Q: How does a small protein grip a helical surface where a modest hydrophobic patch lies among long, charged side chains? That is the problem at this site on a HEPN domain-containing protein from Deinococcus.

The target sequence is: MGNKHAHVEKAQRNEAALSRFNFEPDLYEWYITVSFYASVHWLRAFLAVGGRGLREEVHYDQFPHQVREVYRAHFGQNAQAAETALNAFQIIKKLSQRARYGCESPAWYARETGTADAALKTVRDFVTGHGVEP

The starting minibinder is: MSKKEQLKKIKEKLEEKKGDPNTHIIRIDIEGDEEELDKRLEKLANKSKSIRSAVVVGTDDPDIVSVYFMFNPEDKDEAFDEILEFFEKYLQ

Backbone model:
């Protein structure tokens, strides 16, 4: 289950679950966390286009390096689109970390749930725009 | 790097992205304290009408942090002004 199609399915499954969390302020942390997991699977699907992660799982700490390498090999030397997606990934990763261990204010959760949703869209749009069909 | 040099690099990065109508995230790398910046960025995000989120992340270099700002593209120019003002105050 390390191929492109399997990761797309996992990303979409996580995204389909999100509506259950966005009406409940007590559940915003799960919205943010599930958005992060969806973004991980989108990026793993992108890496599978480049033959990465098929035999050995790519740790997401390596995503900035691996995504840039796949992008350069398949789409061109100017990886600006990849940089934008990686910036979005770093935002949602940090938000997920804070959501799980933080005693953040209700205002923080309300704001950053929207941020996580937008950052996930940026990652998804990058991946689906570069050889990964939903 | 000196505070003046860091401000110059921030201005150059913002100017580089000014012509891109689709810009909605900016990363600024800076010498700074993650905990102090986190507190200041929270205040900024709570008051700003143009910046949707501002987060700080540590890097492999213990002296350097990455600050990410997210905003709607239509708010880009105002967001850039607020980002510059933020760092002008922080780096005084």
């Amino acid at each position: 289950m390390g191929n492109k199609h399997a990761h797309v399915e996992k990303a979409q499954r996580n995204e389909a679950a999100l509506s259950r969390f966005n009406f409940e302020p007590d559940l915003y942390e799960w919205y943010i966390t599930v958005s992060f997991y969806a973004s991980v699977h989108w990026l793993r699907a992108f890496l599978a286009v480049g033959g990465r992660g098929l035999r050995e799982e790519v740790h997401y700490d390596q995503f900035p390096h691996q995504v840039r390498e796949v992008y350069r090999a398949h789409f061109g030397q100017n990886a600006q689109a990849a940089e934008t997606a990686l910036n979005a990934f770093q935002i949602i990763k940090k938000l997920s970390q804070r959501a799980r261990y933080g005693c953040e204010s209700p205002a923080w959760y309300a704001r950053e749930t929207g941020t996580a949703d937008a950052a996930l869209k940026t990652v998804r749009d990058f991946v689906t725009g570069h050889g990964v069909e939903p | 790097m000196s505070k003046k040099e860091q401000l110059k690099k921030i201005k150059e990065k913002l100017e580089e992205k000014k012509g891109d109508p689709n810009t909605h995230i900016i990363r600024i790398d800076i010498e700074g304290d993650e905990e102090e910046l986190d507190k200041r960025l929270e205040k900024l995000a709570n008051k700003s009408k143009s910046i949707r989120s501002a987060v700080v992340v540590g890097t492999d270099d213990p002296d350097i942090v990455s600050v990410y700002f997210m905003f709607n593209p239509e708010d880009k120019d105002e967001a850039f002004d607020e980002i510059l003002e933020f760092f002008e105050k922080y780096l005084q």

A: It has to cover the nonpolar surface while leaving charged groups with partners or water. All structures here, and all verdicts on whether binding rises, falls or holds, are computed rather than measured. Each mutant is compared with the parent sequence, meaning the best design so far.

Q: What does H24→N/A45→Y do to the binder?

A: Computed binding goes down sharply. Loop residue H24 hydrogen-bonds to target T122 in the parent sequence, and A45 in helix 2 rests against target R111. The mutant has no reliable pose. Tyrosine may be too bulky, or asparagine may miss the hydrogen bond.

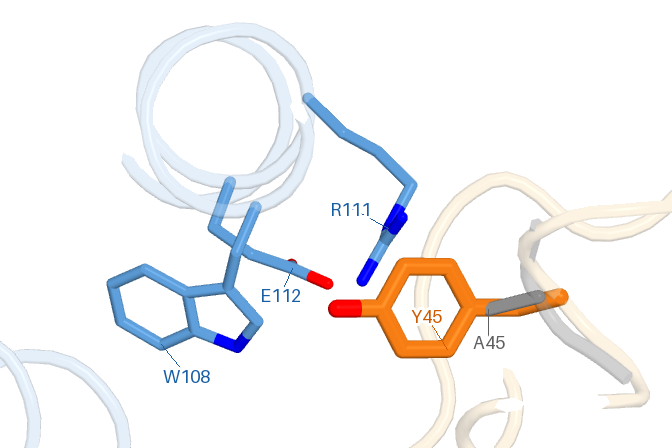
A45→Y overlaid on the parent pose near target W108, R111 and E112, with the old side chain gray, the new one orange and target residues blue. Throughout, dashed lines are the polar contacts of just the one model drawn; some don't hold up in repeat predictions, and the text doesn't count them.

Q: And S53→L/V55→Y, in strand 2?

A: A large predicted loss. S53 normally hydrogen-bonds to target E112 and touches T115, while V55 meets target I91 and K94. The mutant cannot be placed with confidence, perhaps because larger side chains hold the strand away.

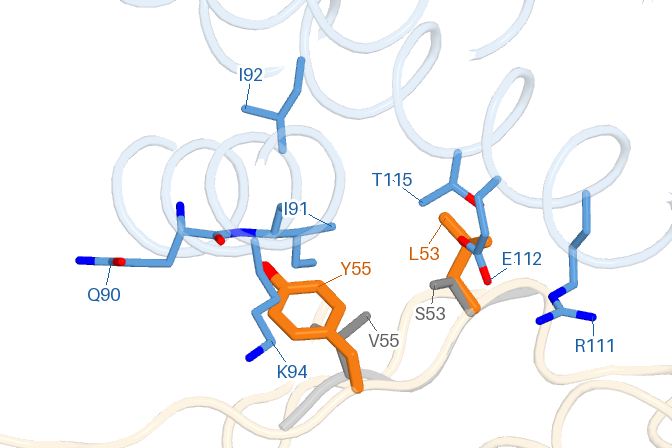
S53→L/V55→Y overlaid on the parent pose near target I91, K94, E112 and T115.

Q: How about D38→F/V56→I?

A: It is predicted to be very damaging, with no dependable pose. Phenylalanine cannot replace the salt bridge from D38 in helix 2 to target R98. V56 bonds to target K94 through its backbone, so isoleucine's part is less clear.

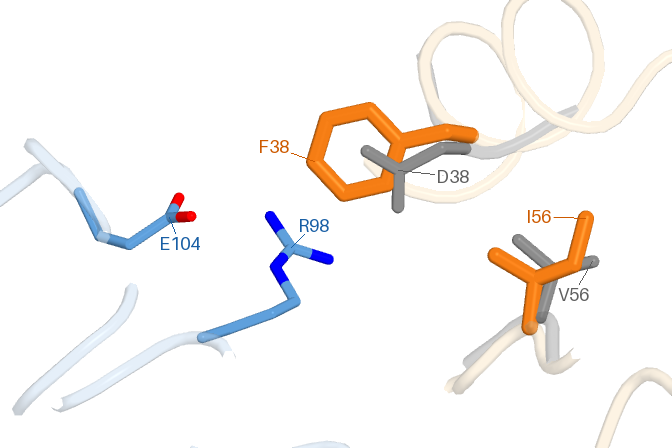
D38→F/V56→I overlaid on the parent pose near target R98 and E104.

Q: What follows from E42→Q/Y68→A?

A: Predicted affinity is far lower, and the pose is uncertain. Glutamine removes the charge that pairs E42 with target R111, while alanine removes a strand 3 ring lying across target N87, Q90 and I91. Either could be responsible.

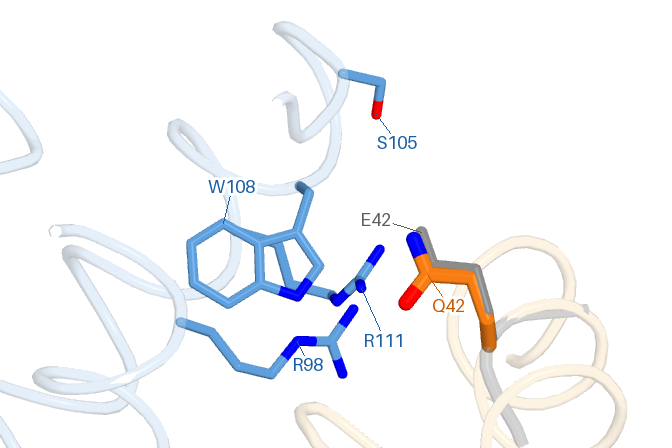
E42→Q overlaid on the parent pose near target R98, W108 and R111.

Q: And A45→I/Y68→N?

A: Computed binding goes up, and this becomes the parent sequence. I45 still rests on target R111, plausibly covering more of its hydrocarbon stem, while N68 keeps only the contact with target I91. Binder R27 now touches target N87, and binder R52 bonds to the backbone of target G114. D38 switches from target R98 to K94, and binder K17 loses its bond to target Q80. Neither substitution can take the credit alone.

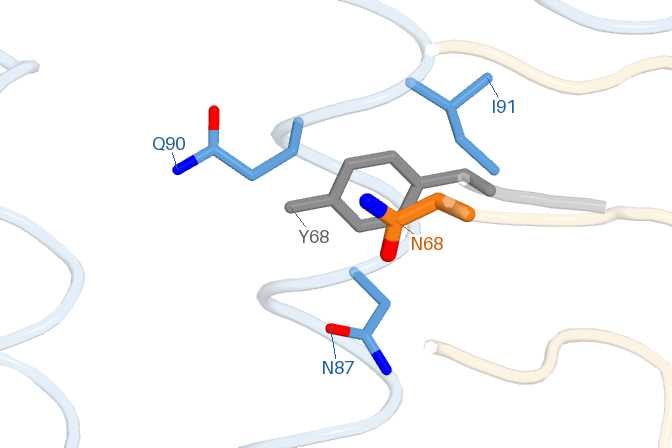
Y68→N beside target N87, Q90 and I91.

Q: What about I25→S/V56→L?

A: This is expected to reduce affinity greatly. I25 in strand 1 lies against target N87, A88 and I91, whereas serine bonds to target D117 and K121 in a different pose. L56 has no lasting contact. Losing a hydrophobic anchor may let the binder wander.

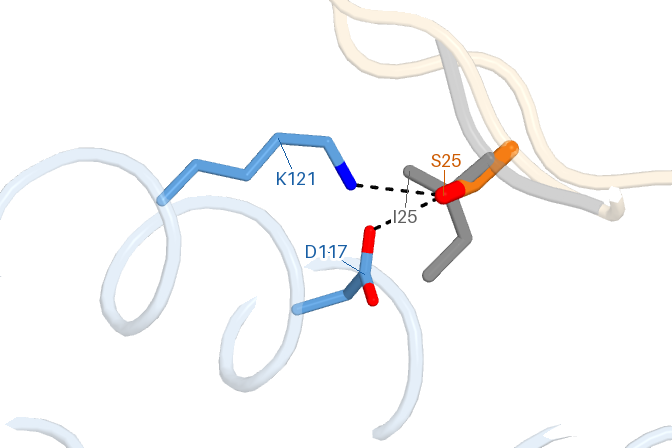
I25→S near target D117 and K121, with the parent binder overlaid on the new pose.

Q: Does K17→Q/N46→L change anything?

A: It is predicted to be tolerated, and the parent sequence stays. Before and after, position 17 in helix 1 only grazes target Q80, as position 46 does target R111, so probably little is at stake.

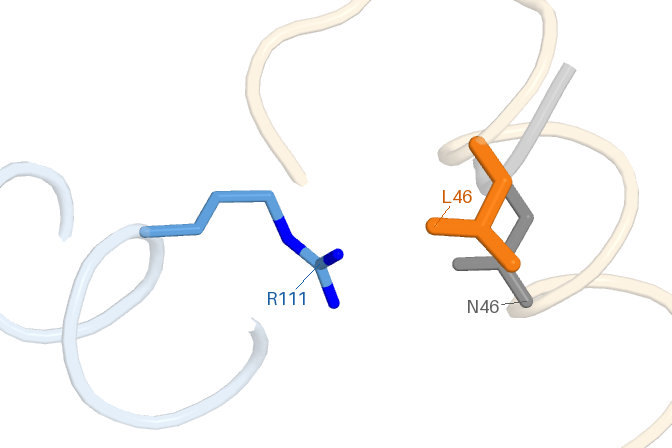
N46→L beside target R111.

Q: And K17→I/N68→T?

A: Computed binding holds about level, so neither is kept. T68 retains target I91 and adds a hydrogen bond to Q90, while I17 has no steady partner. Binder V57 gains target Q90 and D38 returns to target R98, but I25 loses target I91 and R52 loses its bond. These changes may cancel.

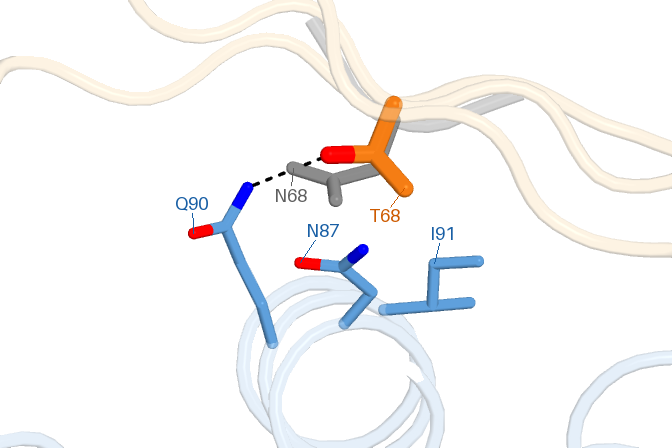
N68→T beside target N87, Q90 and I91.

Q: What does N68→Y/M70→L give?

A: A large predicted loss. In the parent sequence both strand 3 residues touch target I91, and M70 also covers target A118 and A119. The binder shifts, putting Y68 against target W30, T33 and R100, and L70 against target F21 and W30. Tyrosine fits the original site in the starting design, so its size alone is an unlikely explanation.

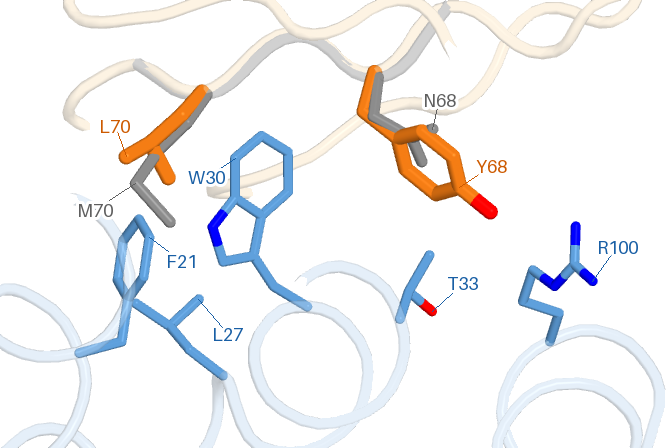
N68→Y/M70→L near target F21, W30, T33 and R100, with the parent binder overlaid on the new pose.

Q: How does I25→T/R52→D fare?

A: Predicted affinity is much lower. T25 only brushes target T84 and N87, giving up isoleucine's packing, and D52 in strand 2 loses the bond to target G114. As with serine, a smaller polar residue at 25 may cover the patch poorly, though neither is tested alone.

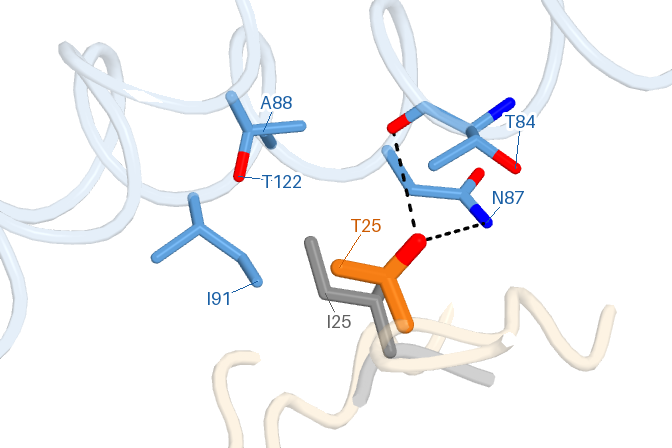
I25→T among target T84, N87, A88 and I91.

Q: And R27→A/V55→M?

A: Computed binding goes down steeply. A27 in strand 1 hardly reaches target N87, although it removes a like-charge pairing with target R68. M55 keeps target I91 and K94 and adds L95, and K17 meets target Q80, but D38 and R52 lose their links to target K94 and G114. Methionine's extra reach may disturb the surrounding fit, or the arginine's packing may be missed.

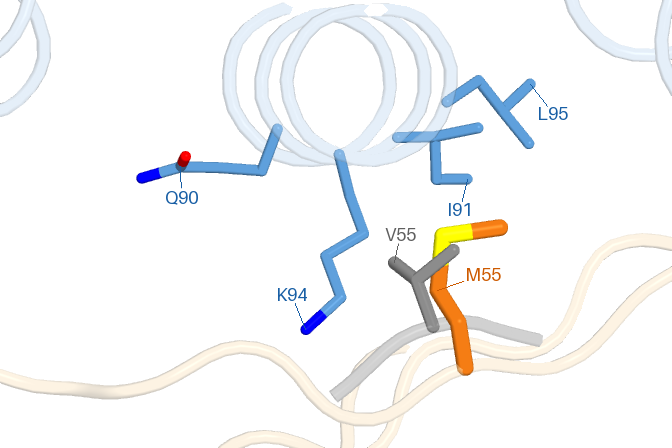
V55→M among target Q90, I91, K94 and L95.

Q: What about R52→Q/V57→T?

A: A predicted gain, and both substitutions enter the parent sequence. T57 in strand 2 settles against target Q90, which valine only skims, while Q52 gives up the bond to target G114. Binder K17, D38 and N68 pick up target Q80, R98 and N87 respectively, while D38 and V56 release target K94. Threonine keeps valine's branched shape and may suit the polar neighbor better, but its effect is not isolated.

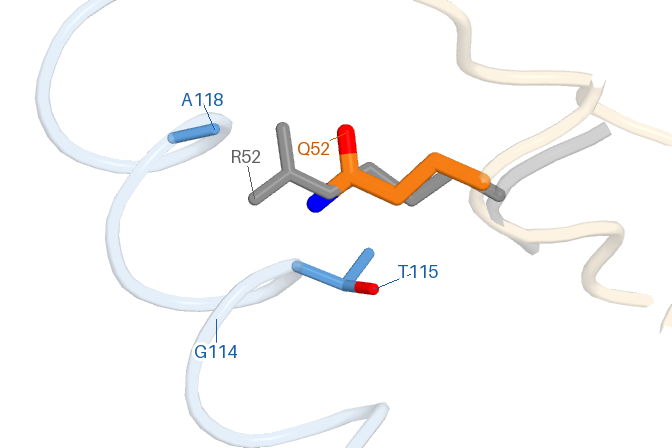
R52→Q beside target G114, T115 and A118.

Q: And E42→D/M70→L?

A: Predicted affinity is about the same, so the parent sequence stands. The shorter D42 pairs with target R98 instead of R111, and D38 moves to target K94. L70 trades target A119 for I91, keeping T115 and A118. Binder Q52 and V56 gain bonds to target T115 and K94. The acids seem able to exchange partners, and leucine can evidently fit at 70 in this background.

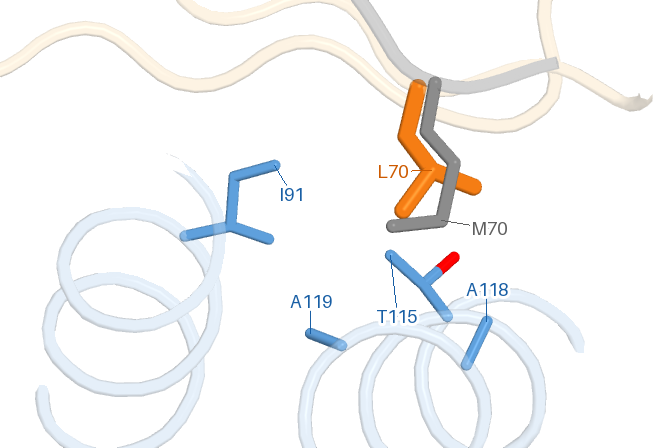
M70→L among target I91, T115, A118 and A119.

Q: What does I45→V/D81→E do?

A: Computed binding is essentially unchanged, and neither is adopted. Valine leans on target R111 as isoleucine does, and position 81 in helix 3 has no stable target contact with either acid.

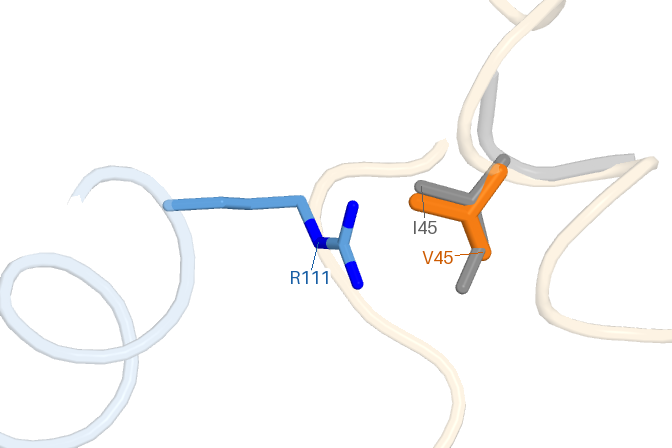
I45→V beside target R111.

Q: And I45→V/D63→K?

A: This too is predicted to be tolerated, without displacing the parent sequence. V45 again meets target R111. Loop position 63 makes no sustained contact before or after, which may be why reversing its charge matters little.

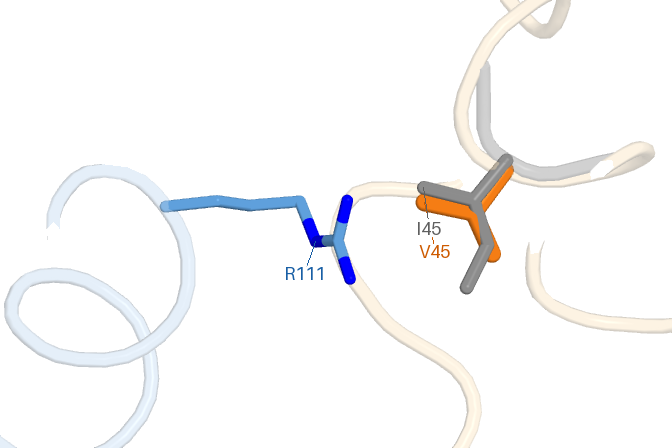
I45→V with target R111.

Q: How about K17→Y/S53→Y?

A: It is expected to reduce affinity severely, and no trustworthy pose emerges. The original residues hydrogen-bond to target Q80 and E112 respectively. Position 17 accepts other substitutions, while both mutants that enlarge S53 fare badly, so crowding at 53 is the likelier cause.

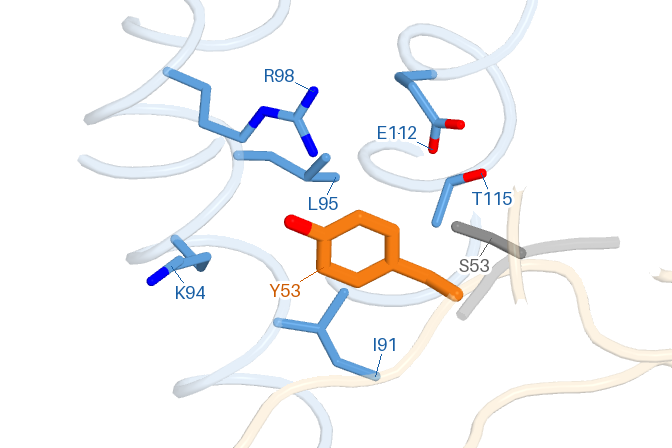
S53→Y near target L95, R98, E112 and T115.

Q: And R27→I/E34→F?

A: Predicted affinity is far lower, with no settled pose. Phenylalanine cannot form the salt bridge from E34 in helix 2 to target K94, and isoleucine may not reach target N87 as R27 does. Their effects cannot be separated.

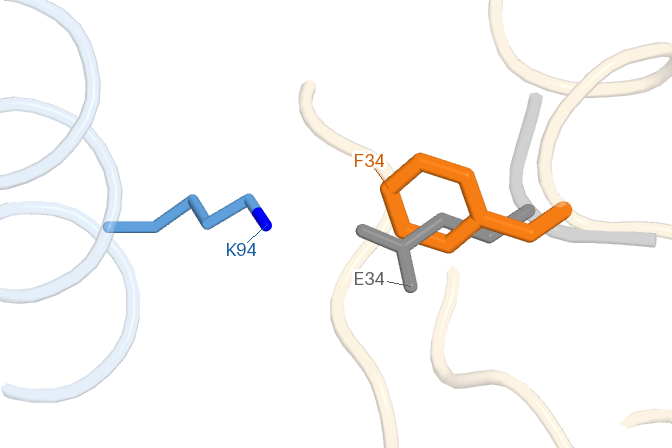
E34→F overlaid on the parent pose near target K94.

Q: Which design comes out best overall?

A: The one carrying A45→I/R52→Q/V57→T/Y68→N, which has a confidently modelled interface and far higher predicted affinity than the start.

Its sequence is: MSKKEQLKKIKEKLEEKKGDPNTHIIRIDIEGDEEELDKRLEKLINKSKSIQSAVVTGTDDPDIVSVNFMFNPEDKDEAFDEILEFFEKYLQ

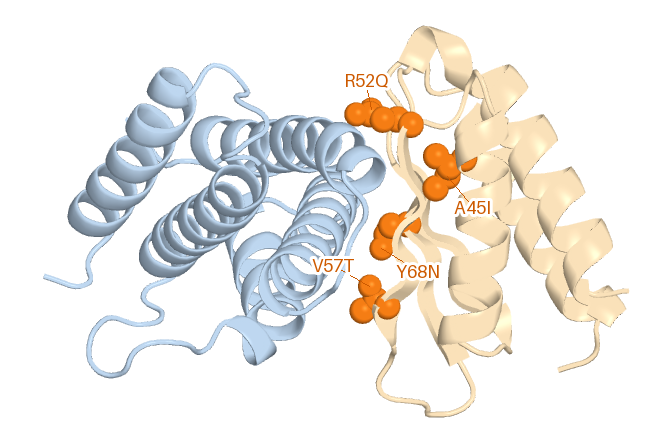
The whole final complex, with the target pale blue, the binder pale orange and side chains that differ from the start as orange spheres.

Q: So what does this target want from a binder?

A: The predictions favor a hydrophobic center of moderate size: binder I25 and V55 around target I91, and methionine, or in some backgrounds leucine, at 70 over target T115 and A118. Along helix 2 they favor acids at 34, 38 and 42 facing target K94, R98 and R111, with isoleucine or valine at 45 against R111.

Compact polar residues suit the rest: S53 by target E112, and T57 and N68 by target Q90. The best design also keeps H24 bonded to target T122 and R27 against target N87.

The predictions disfavor mutants with small polar residues at 25, larger side chains at 53 or 55, tyrosine at 45, replacement of R27, or loss of any of those three negative charges. Because every substitution comes paired with another, each of these preferences remains an inference.